Side-chain changes in an antibody Fv modelled against phage tail protein X

The target was phage tail protein X from Desulfovibrio.

Target sequence: MAAKTYRTVQGDAWDSIAYKLWAKEHFMHYLMAANPAHLDILVFTAGIELSVPALPVSSTTTEGLPPWMQ

Starting Fv, numbered sequentially along each chain: VH: QVQLKESGPGLVAPSQSLSITCTVSGFSLTSYVVSWIRQPPGKGLEWLGVISIIDYILYNSAFLSRLSISKDNSKSQVFLKMNSLQTDDTAIYYCVRSENARMDVWGAGTTVTVSS VL: DVLMTQTPLSLPVSLGDQASISCRSSQSLVNDNGKTYLEWYLQKPGQSPQLLIYKVSNRASGVPDRFSGSGSGTDFTLKINRVEAEDLGLYYCFQILDDSYTFGGGTKLEIK

This is the structural model for those sequences.
């Protein structure tokens, strides 16, 4: 997804969207920080556009390079 | 109807590679996460890894050196490749649809036997 | 890695009995978002596993209300109020904490 956006479906929540994007519900804080205008939403309706941030380099799916070379 | 169907080689010799294709129907790989699970004969379930809707991948750390997961959204297929098979890699291999970590729809599984 | 210990390994019951299955983690499963991602699965003989409970205590769609989940931190319990023949099989807990995705070792629910 080069567009860096996610369009919500009915019933989405911050943690369920983080799981869809990164397989890690606890990454919802990264998603929330990128979307301050929507922080009052607990359960999304369909059709809301969210910005998808780049994650910090610290995943177990890392490229095997030292941190300073990533 | 939501379905996942695994297709694998059945029998594989030790030291060779395993390739399994999971073909999904009734949902889009751009909307749902797919996980891979295996179950050795008479043993418990073992989580292998997951691929997200944006192709982000997590692997079980015990398999990082020899496991690869990929997908083709247009073909509705998810792929598992495992190198350097040994006899203890004999198992039923499942692909599973996940929503919010809930593995709600499982394939029927494909049996892979690693034997000389 | 987070280790998950399930007890008992085998649980013989009579139909109509209450059954309790325990799952204990090597560390707290409370994530930094305050939520706990602990699930229960049933594998009936000859079938693929099926989801019963998610987020500790929520029943999946179509799961009878005789199944309930509870617990917090490191200790979790699946309870079956009145065991029926269709409940027999292998039960697994499953957890997600950070990068650790771990099944318990399984509990076989079987007739005495």
């Amino acid at each position: 997804m080069a567009a860096k956006t996610y369009r919500t479906v009915q019933g989405d929540a911050w943690d369920s969207i983080a799981y869809k994007l990164w397989a890690k519900e606890h990454f919802m804080h990264y998603l929330m920080a990128a979307n301050p205008a929507h922080l009052d939403i607990l359960v999304f309706t369909a059709g809301i556009e969210l910005s998808v941030p780049a994650l910090p380099v610290s995943s177990t799916t890392t490229e095997g390079l030292p941190p300073w070379m990533q | 109807q939501v379905q996942l169907k695994e297709s694998g080689p059945g029998l594989v010799a030790p030291s060779q590679s395993l390739s399994i294709t999971c073909t999904v129907s009734g949902f889009s790989l751009t909307s749902y996460v797919v996980s891979w699970i295996r179950q050795p004969p008479g043993k418990g379930l073992e989580w292998l890894g997951v691929i997200s809707i944006i192709d982000y991948i997590l692997y079980n750390s015990a398999f990082l050196s020899r496991l690869s997961i990929s997908k083709d959204n247009s073909k509705s297929q998810v792929f598992l490749k495992m190198n350097s098979l040994q006899t203890d890699d004999t198992a039923i291999y499942y692909c599973v649809r996940s929503e919010n970590a809930r593995m709600d729809v499982w394939g029927a599984g494909t049996t892979v036997t690693v034997s000389s | 890695d987070v280790l998950m210990t399930q007890t008992p390994l085998s649980l013989p019951v009579s139909l109509g009995d209450q059954a309790s299955i325990s799952c204990r983690s090597s560390q707290s499963l409370v994530n930094d978002n305050g939520k706990t991602y602990l699930e229960w699965y049933l594998q009936k003989p000859g079938q693929s596993p099926q989801l019963l409970i998610y987020k500790v205590s929520n029943r999946a769609s179509g799961v009878p209300d005789r199944f309930s989940g509870s617990g917090s931190g490191t200790d979790f319990t699946l309870k079956i109020n009145r065991v029926e023949a269709e409940d027999l099989g292998l039960y697994y807990c499953f957890q997600i904490l950070d990068d650790s995705y771990t099944f318990g070792g399984g509990t076989k629910l079987e007739i005495k």

All structures and binding outcomes here were computed predictions, with no measurements behind them.

The first design changed T to R at heavy position 30, in CDR-H1, where threonine had no stable contact with the target. For this change, predicted binding was steady, and the starting Fv remained the baseline. Arginine found no partner either, which suggested that the position lay outside the interface.

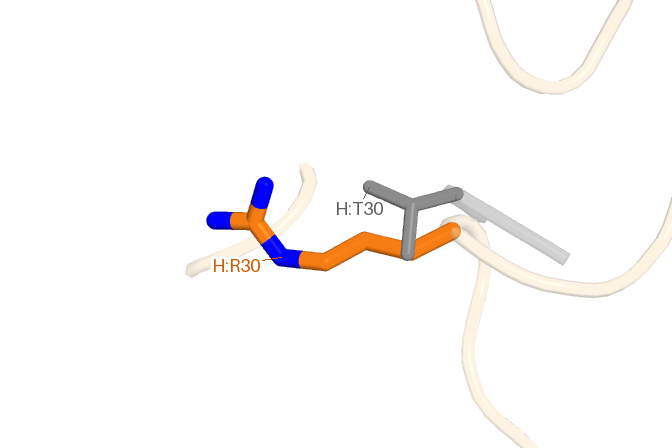
T to R at heavy position 30, with the old side chain gray and the new one orange; target residues, blue in close-ups, were too distant to draw. In every panel, a dashed line is a polar contact in that particular model; only those that persist from model to model count as bonds in the text.

Heavy Y56, in CDR-H2, rested against target W22 and L55. Changing Y to N at this position left predicted binding as it was, and the change was not kept. Asparagine still touched target W22 and hydrogen-bonded to the backbone of target L21, while heavy V50 lost contact with target A23. The new bond may have offset the reduced packing.

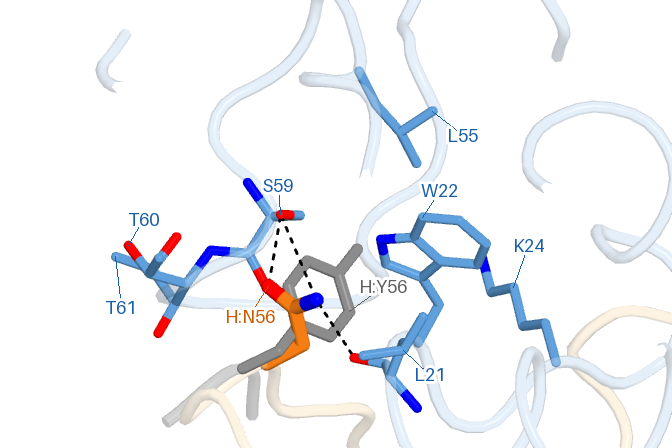
Y to N at heavy position 56, with target L21, W22, K24 and L55.

Next, S to R at heavy position 52 was examined. This CDR-H2 serine lay against target L21 and hydrogen-bonded to its backbone. Predicted binding was greatly diminished, and serine was retained. The complex could not be modelled reliably, but arginine was probably too large for a site where a small hydroxyl group approached the target backbone.

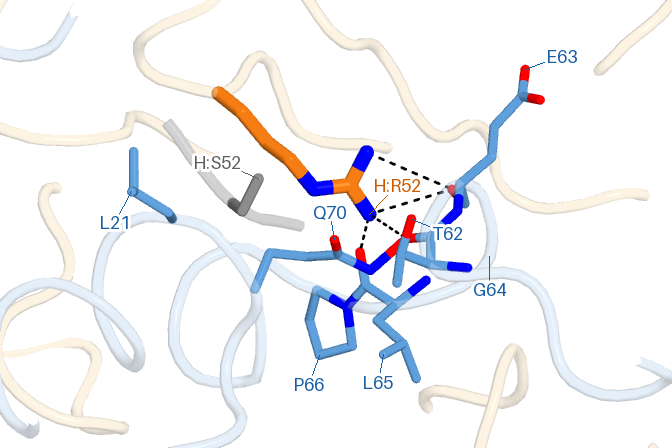
S to R at heavy position 52, with target L21, T62 to P66 and Q70.

In CDR-H3, heavy A101 touched target Y19 and made a backbone hydrogen bond to target E25. For A to G at this position, predicted binding was about the same, and alanine stayed. Glycine only grazed the two residues, so the alanine contacts seemed to contribute little.

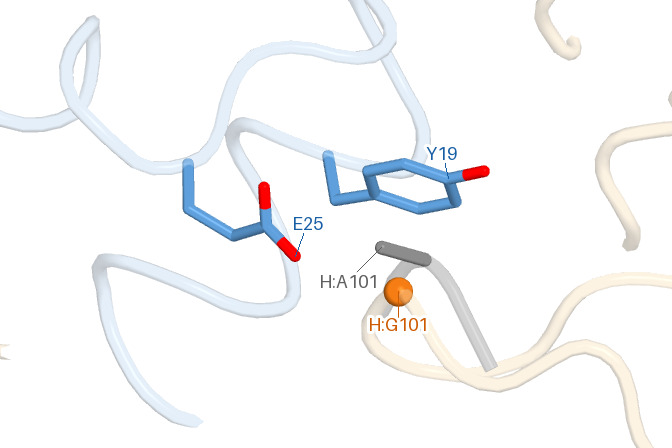
A to G at heavy position 101, with target Y19 and E25.

Heavy I53, in CDR-H2, nestled against target Y6, K20 and L21 and shared a main-chain hydrogen bond with that lysine. Changing I to W at this position sharply weakened predicted binding and was rejected. No dependable bound arrangement emerged. The bulky indole plausibly could not fit where isoleucine had held the two backbones together.

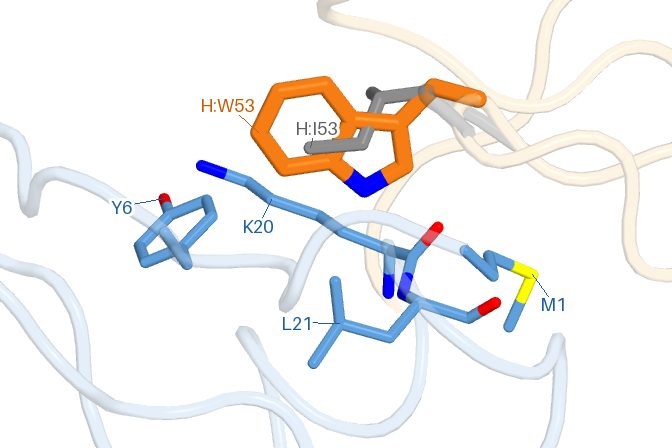
I to W at heavy position 53, with target M1, Y6, K20 and L21.

Another design examined T to V at heavy position 30, where threonine lacked a lasting target contact. Predicted binding was essentially unaffected, and the baseline stood. Valine also stayed clear of the target, and a new contact between heavy Y56 and target T60 brought no evident benefit.

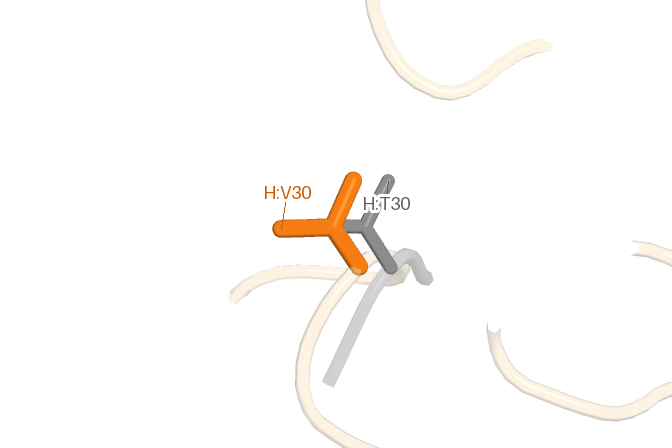
T to V at heavy position 30, with no target residue near enough to draw.

Heavy N100, in CDR-H3, lay against target S16. For N to R at this position, predicted binding was higher, and the design became the baseline. Arginine still touched target S16, but the Fv shifted. The light Y37 hydrogen bond and light K55 salt bridge both moved from target D15 to E25, and light N33 left target M28. The gain may have come from this rearrangement, since arginine made no salt bridge itself.

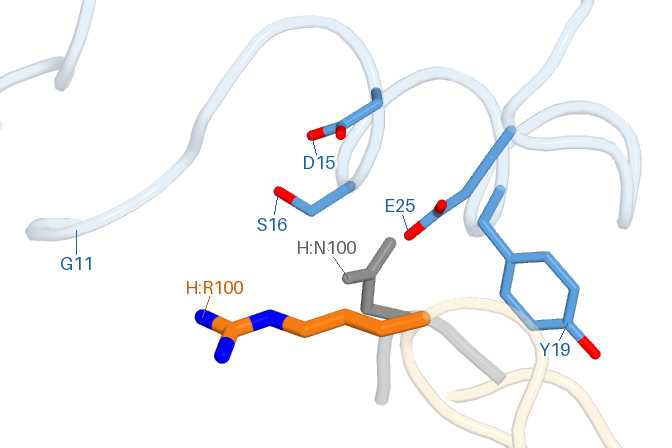
N to R at heavy position 100, with target D15, S16, Y19 and E25.

Light K55, in CDR-L2, now formed a salt bridge with target E25. Changing K to V at this position weakened predicted binding, so lysine was kept. The short, uncharged valine made no stable target contact, and loss of the charge pair was the likely cause.

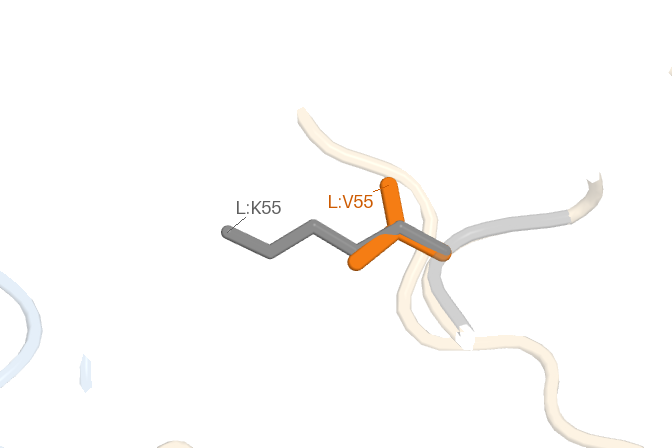
K to V at light position 55, with the old binder overlaid on the new pose and no target residue in range.

The following design examined I to S at heavy position 57, a CDR-H2 residue touching target T62. Predicted binding was diminished, and the change was dropped. Serine lost that contact, and the Fv moved: light Y37 and K55 gave up their bonds to target E25, light K55 returned to target D15, and light N33 regained target M28. Isoleucine may have helped to hold the orientation that favored target E25.

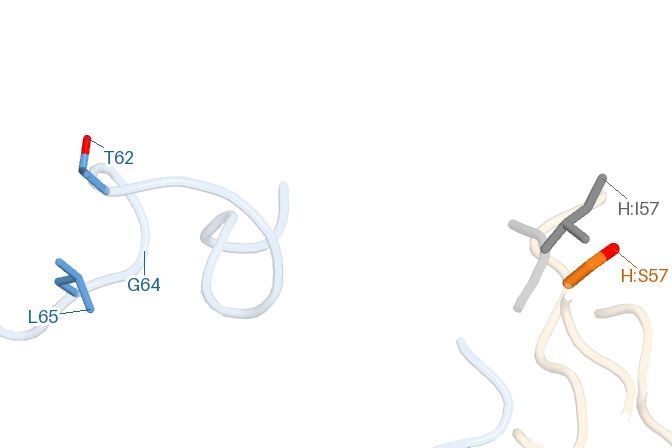
I to S at heavy position 57, with target T62, G64 and L65.

Heavy R100 contacted target S16 in the baseline. For R to P at this position, predicted binding was lower, and arginine stayed. Proline touched target S16 and K20, but the complex shifted, returning light Y37 and K55 from target E25 to D15 and light N33 to target M28. This reversal supported the idea that arginine acted through the placement of the light chain.

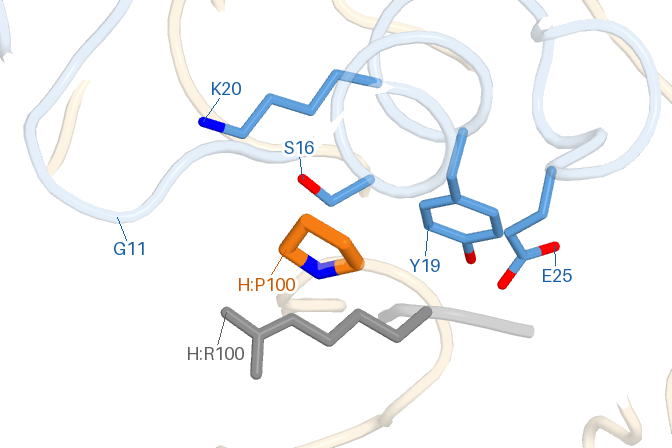
R to P at heavy position 100, with target S16, Y19, K20 and E25.

Heavy I54, in CDR-H2, pressed against target L21. Changing I to K at this position greatly weakened predicted binding and was not adopted. Lysine only brushed target T5 and L21. A flexible, charged side chain was probably a poor substitute for a branched hydrocarbon beside leucine.

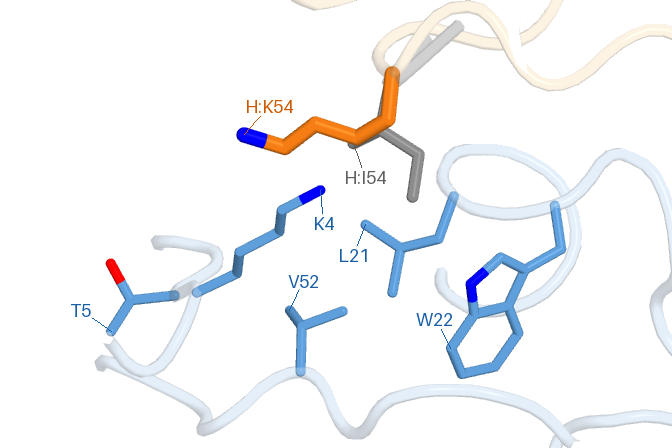
I to K at heavy position 54, with target K4, T5, L21, W22 and V52.

In CDR-L1, N to S at light position 33 was examined. The asparagine lay against target H26. Predicted binding was diminished, and asparagine was retained. Serine scarcely reached the histidine and the Fv shifted, suggesting that the shorter side chain gave less support at this site.

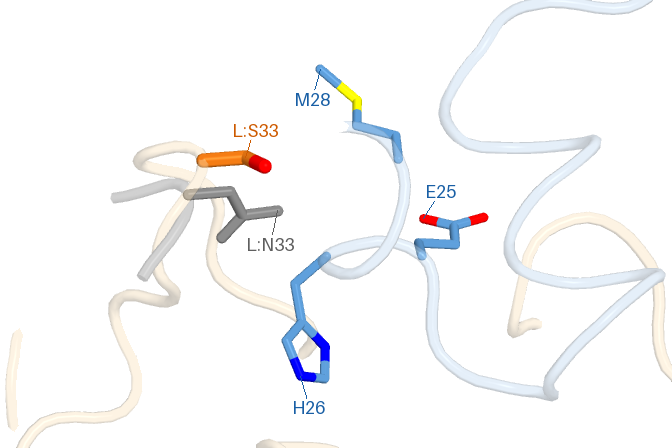
N to S at light position 33, with target E25, H26 and M28.

A further design changed I to D at heavy position 53, which contacted target Y6, K20 and L21 and bonded to the lysine's backbone. For this change, predicted binding was far lower, and isoleucine stayed. The bound structure was too uncertain to assign contacts. Burying a carboxylate against largely nonpolar surfaces was probably costly, even with a lysine nearby.

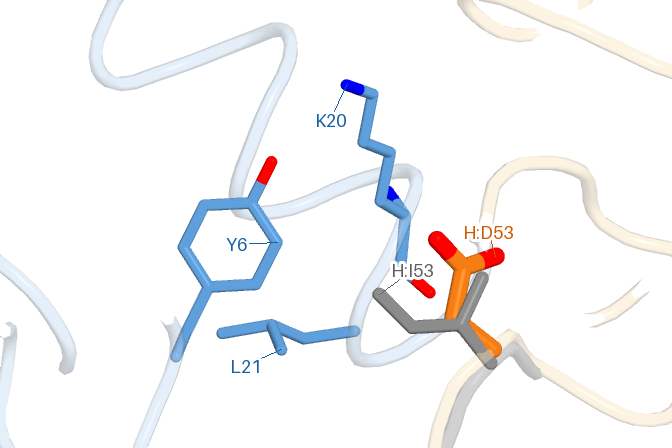
I to D at heavy position 53, with target Y6, K20 and L21.

Heavy Y59, in CDR-H2, made only glancing contact with target T62 and P66. Changing Y to E at this position strengthened predicted binding, and the change joined heavy R100 in the baseline. The Fv shifted, but glutamate had no stable target partner, so the contacts did not explain the gain.

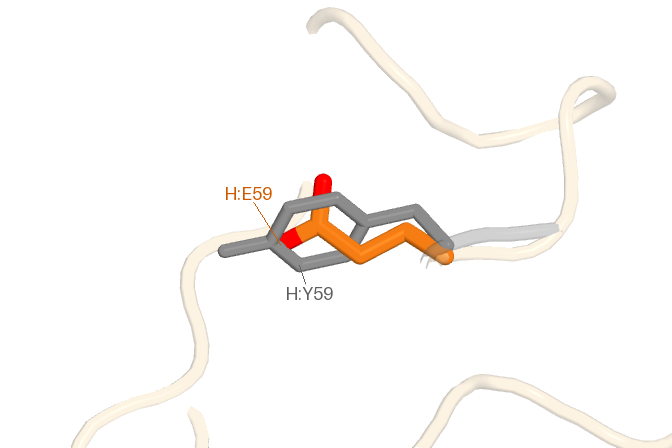
Y to E at heavy position 59, with the old binder overlaid on the new pose and no target residue in range.

On this baseline, Y to L at heavy position 56 was examined. Tyrosine touched target W22 and L55 and now also hydrogen-bonded to target K24. Predicted binding was greatly diminished, and tyrosine was kept. Leucine retained only target W22. As the Fv moved, heavy V50 and S52 lost their packing and light Y37 lost its bond to target E25. New contacts from heavy S31 to target K20, and from light N33 and K35 to target M28, did not compensate. Since asparagine had been tolerated, albeit on an earlier baseline, hydrogen bonding may have mattered more here than hydrophobicity.

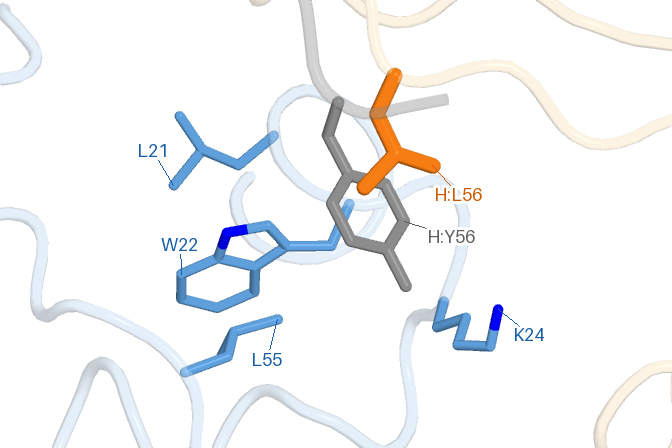
Y to L at heavy position 56, with target L21, W22, K24 and L55.

Heavy A101 sat against target Y19 and E25. For A to M at this position, predicted binding was lower, and the change was discarded. Methionine touched the same residues, but light K55 lost its salt bridge to target E25 and light N31 lost contact with target H26. The added volume probably disturbed the neighboring light-chain contacts.

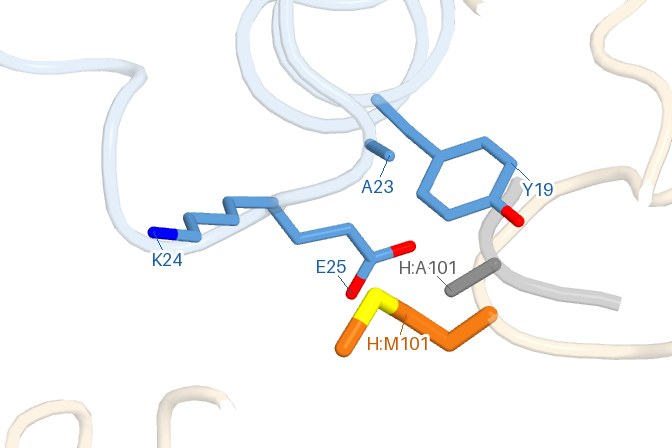
A to M at heavy position 101, with target Y19, A23, K24 and E25.

The same alanine, beside target Y19 and E25, was replaced in another design. Changing A to L at heavy position 101 severely weakened predicted binding, and alanine again stayed. Leucine kept both contacts, and heavy R100 gained a salt bridge to target D15, but heavy Y56 lost its bond to target K24 and light N31 left target H26. With glycine tolerated, the site appeared to have little spare room, and branched leucine may have adapted less readily than flexible methionine.

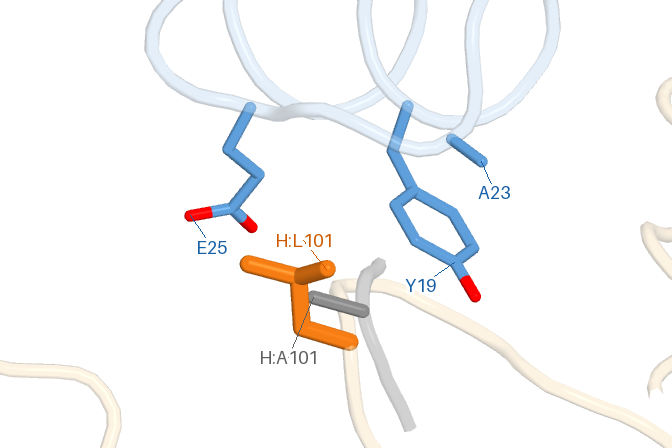
A to L at heavy position 101, with target Y19, A23 and E25.

In CDR-L3, Y to R at light position 101 was examined. Tyrosine hydrogen-bonded to the backbone of target A23. Predicted binding was enhanced, and the change entered the baseline. Arginine preserved that bond, while light D98 gained a salt bridge to target K24 and a hydrogen bond to target H26, which light N31 no longer touched. Arginine may have helped indirectly by positioning the acidic part of its loop.

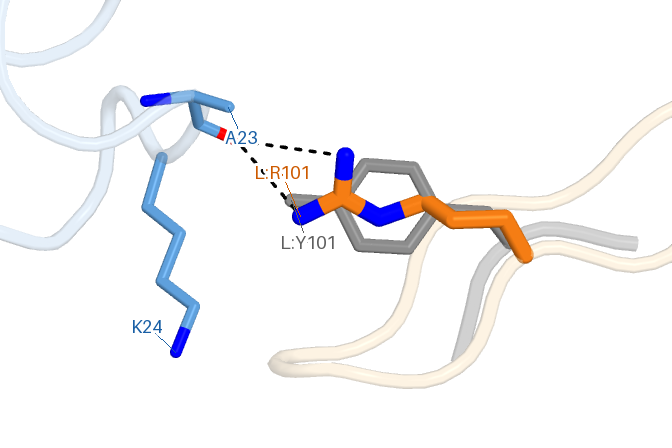
Y to R at light position 101, with target A23 and K24.

The best design combined N to R at heavy position 100, Y to E at heavy position 59 and Y to R at light position 101. Its predicted binding was far better than that of the starting Fv, and its interface was modelled with confidence.

Final sequence: VH: QVQLKESGPGLVAPSQSLSITCTVSGFSLTSYVVSWIRQPPGKGLEWLGVISIIDYILENSAFLSRLSISKDNSKSQVFLKMNSLQTDDTAIYYCVRSERARMDVWGAGTTVTVSS VL: DVLMTQTPLSLPVSLGDQASISCRSSQSLVNDNGKTYLEWYLQKPGQSPQLLIYKVSNRASGVPDRFSGSGSGTDFTLKINRVEAEDLGLYYCFQILDDSRTFGGGTKLEIK

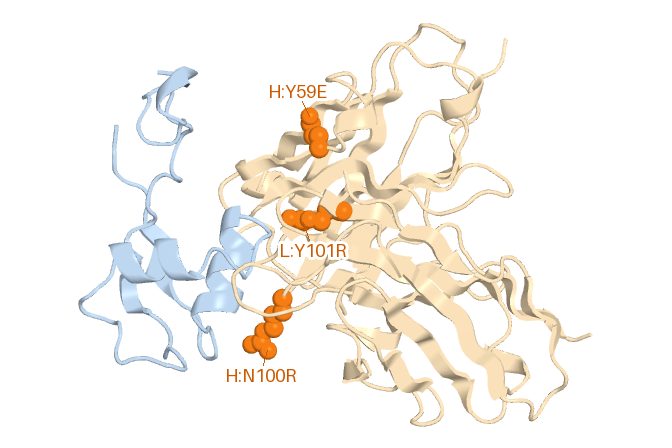
The whole final complex, with the target pale blue, the binder pale orange and side chains differing from the start as orange spheres.

Overall, the predictions favored a close heavy-chain fit around target Y19 to K24. This called for small, hydrogen-bonding serine at heavy 52, aliphatic isoleucines at heavy 53, 54 and 57, a hydrogen-bonding side chain at heavy 56, and alanine or glycine at heavy 101. Arginine at heavy 100 and glutamate at heavy 59 were preferred, apparently indirectly, as neither held a stable target contact in the final model. Heavy 30 was indifferent to the changes tried.

On the light chain, the predictions favored complementary polar groups: K55 and Y37 facing target E25, D98 and D99 facing target K24, N33 beside target H26, and R101 bonding to the backbone of target A23. Light K35 paired with target D15 but was never varied. The changes to avoid for predicted binding were bulk at heavy 52, 53 or 101, charge at heavy 52 to 54, leucine at heavy 56, proline at heavy 100, and the shortening of heavy 57, light 33 or light 55.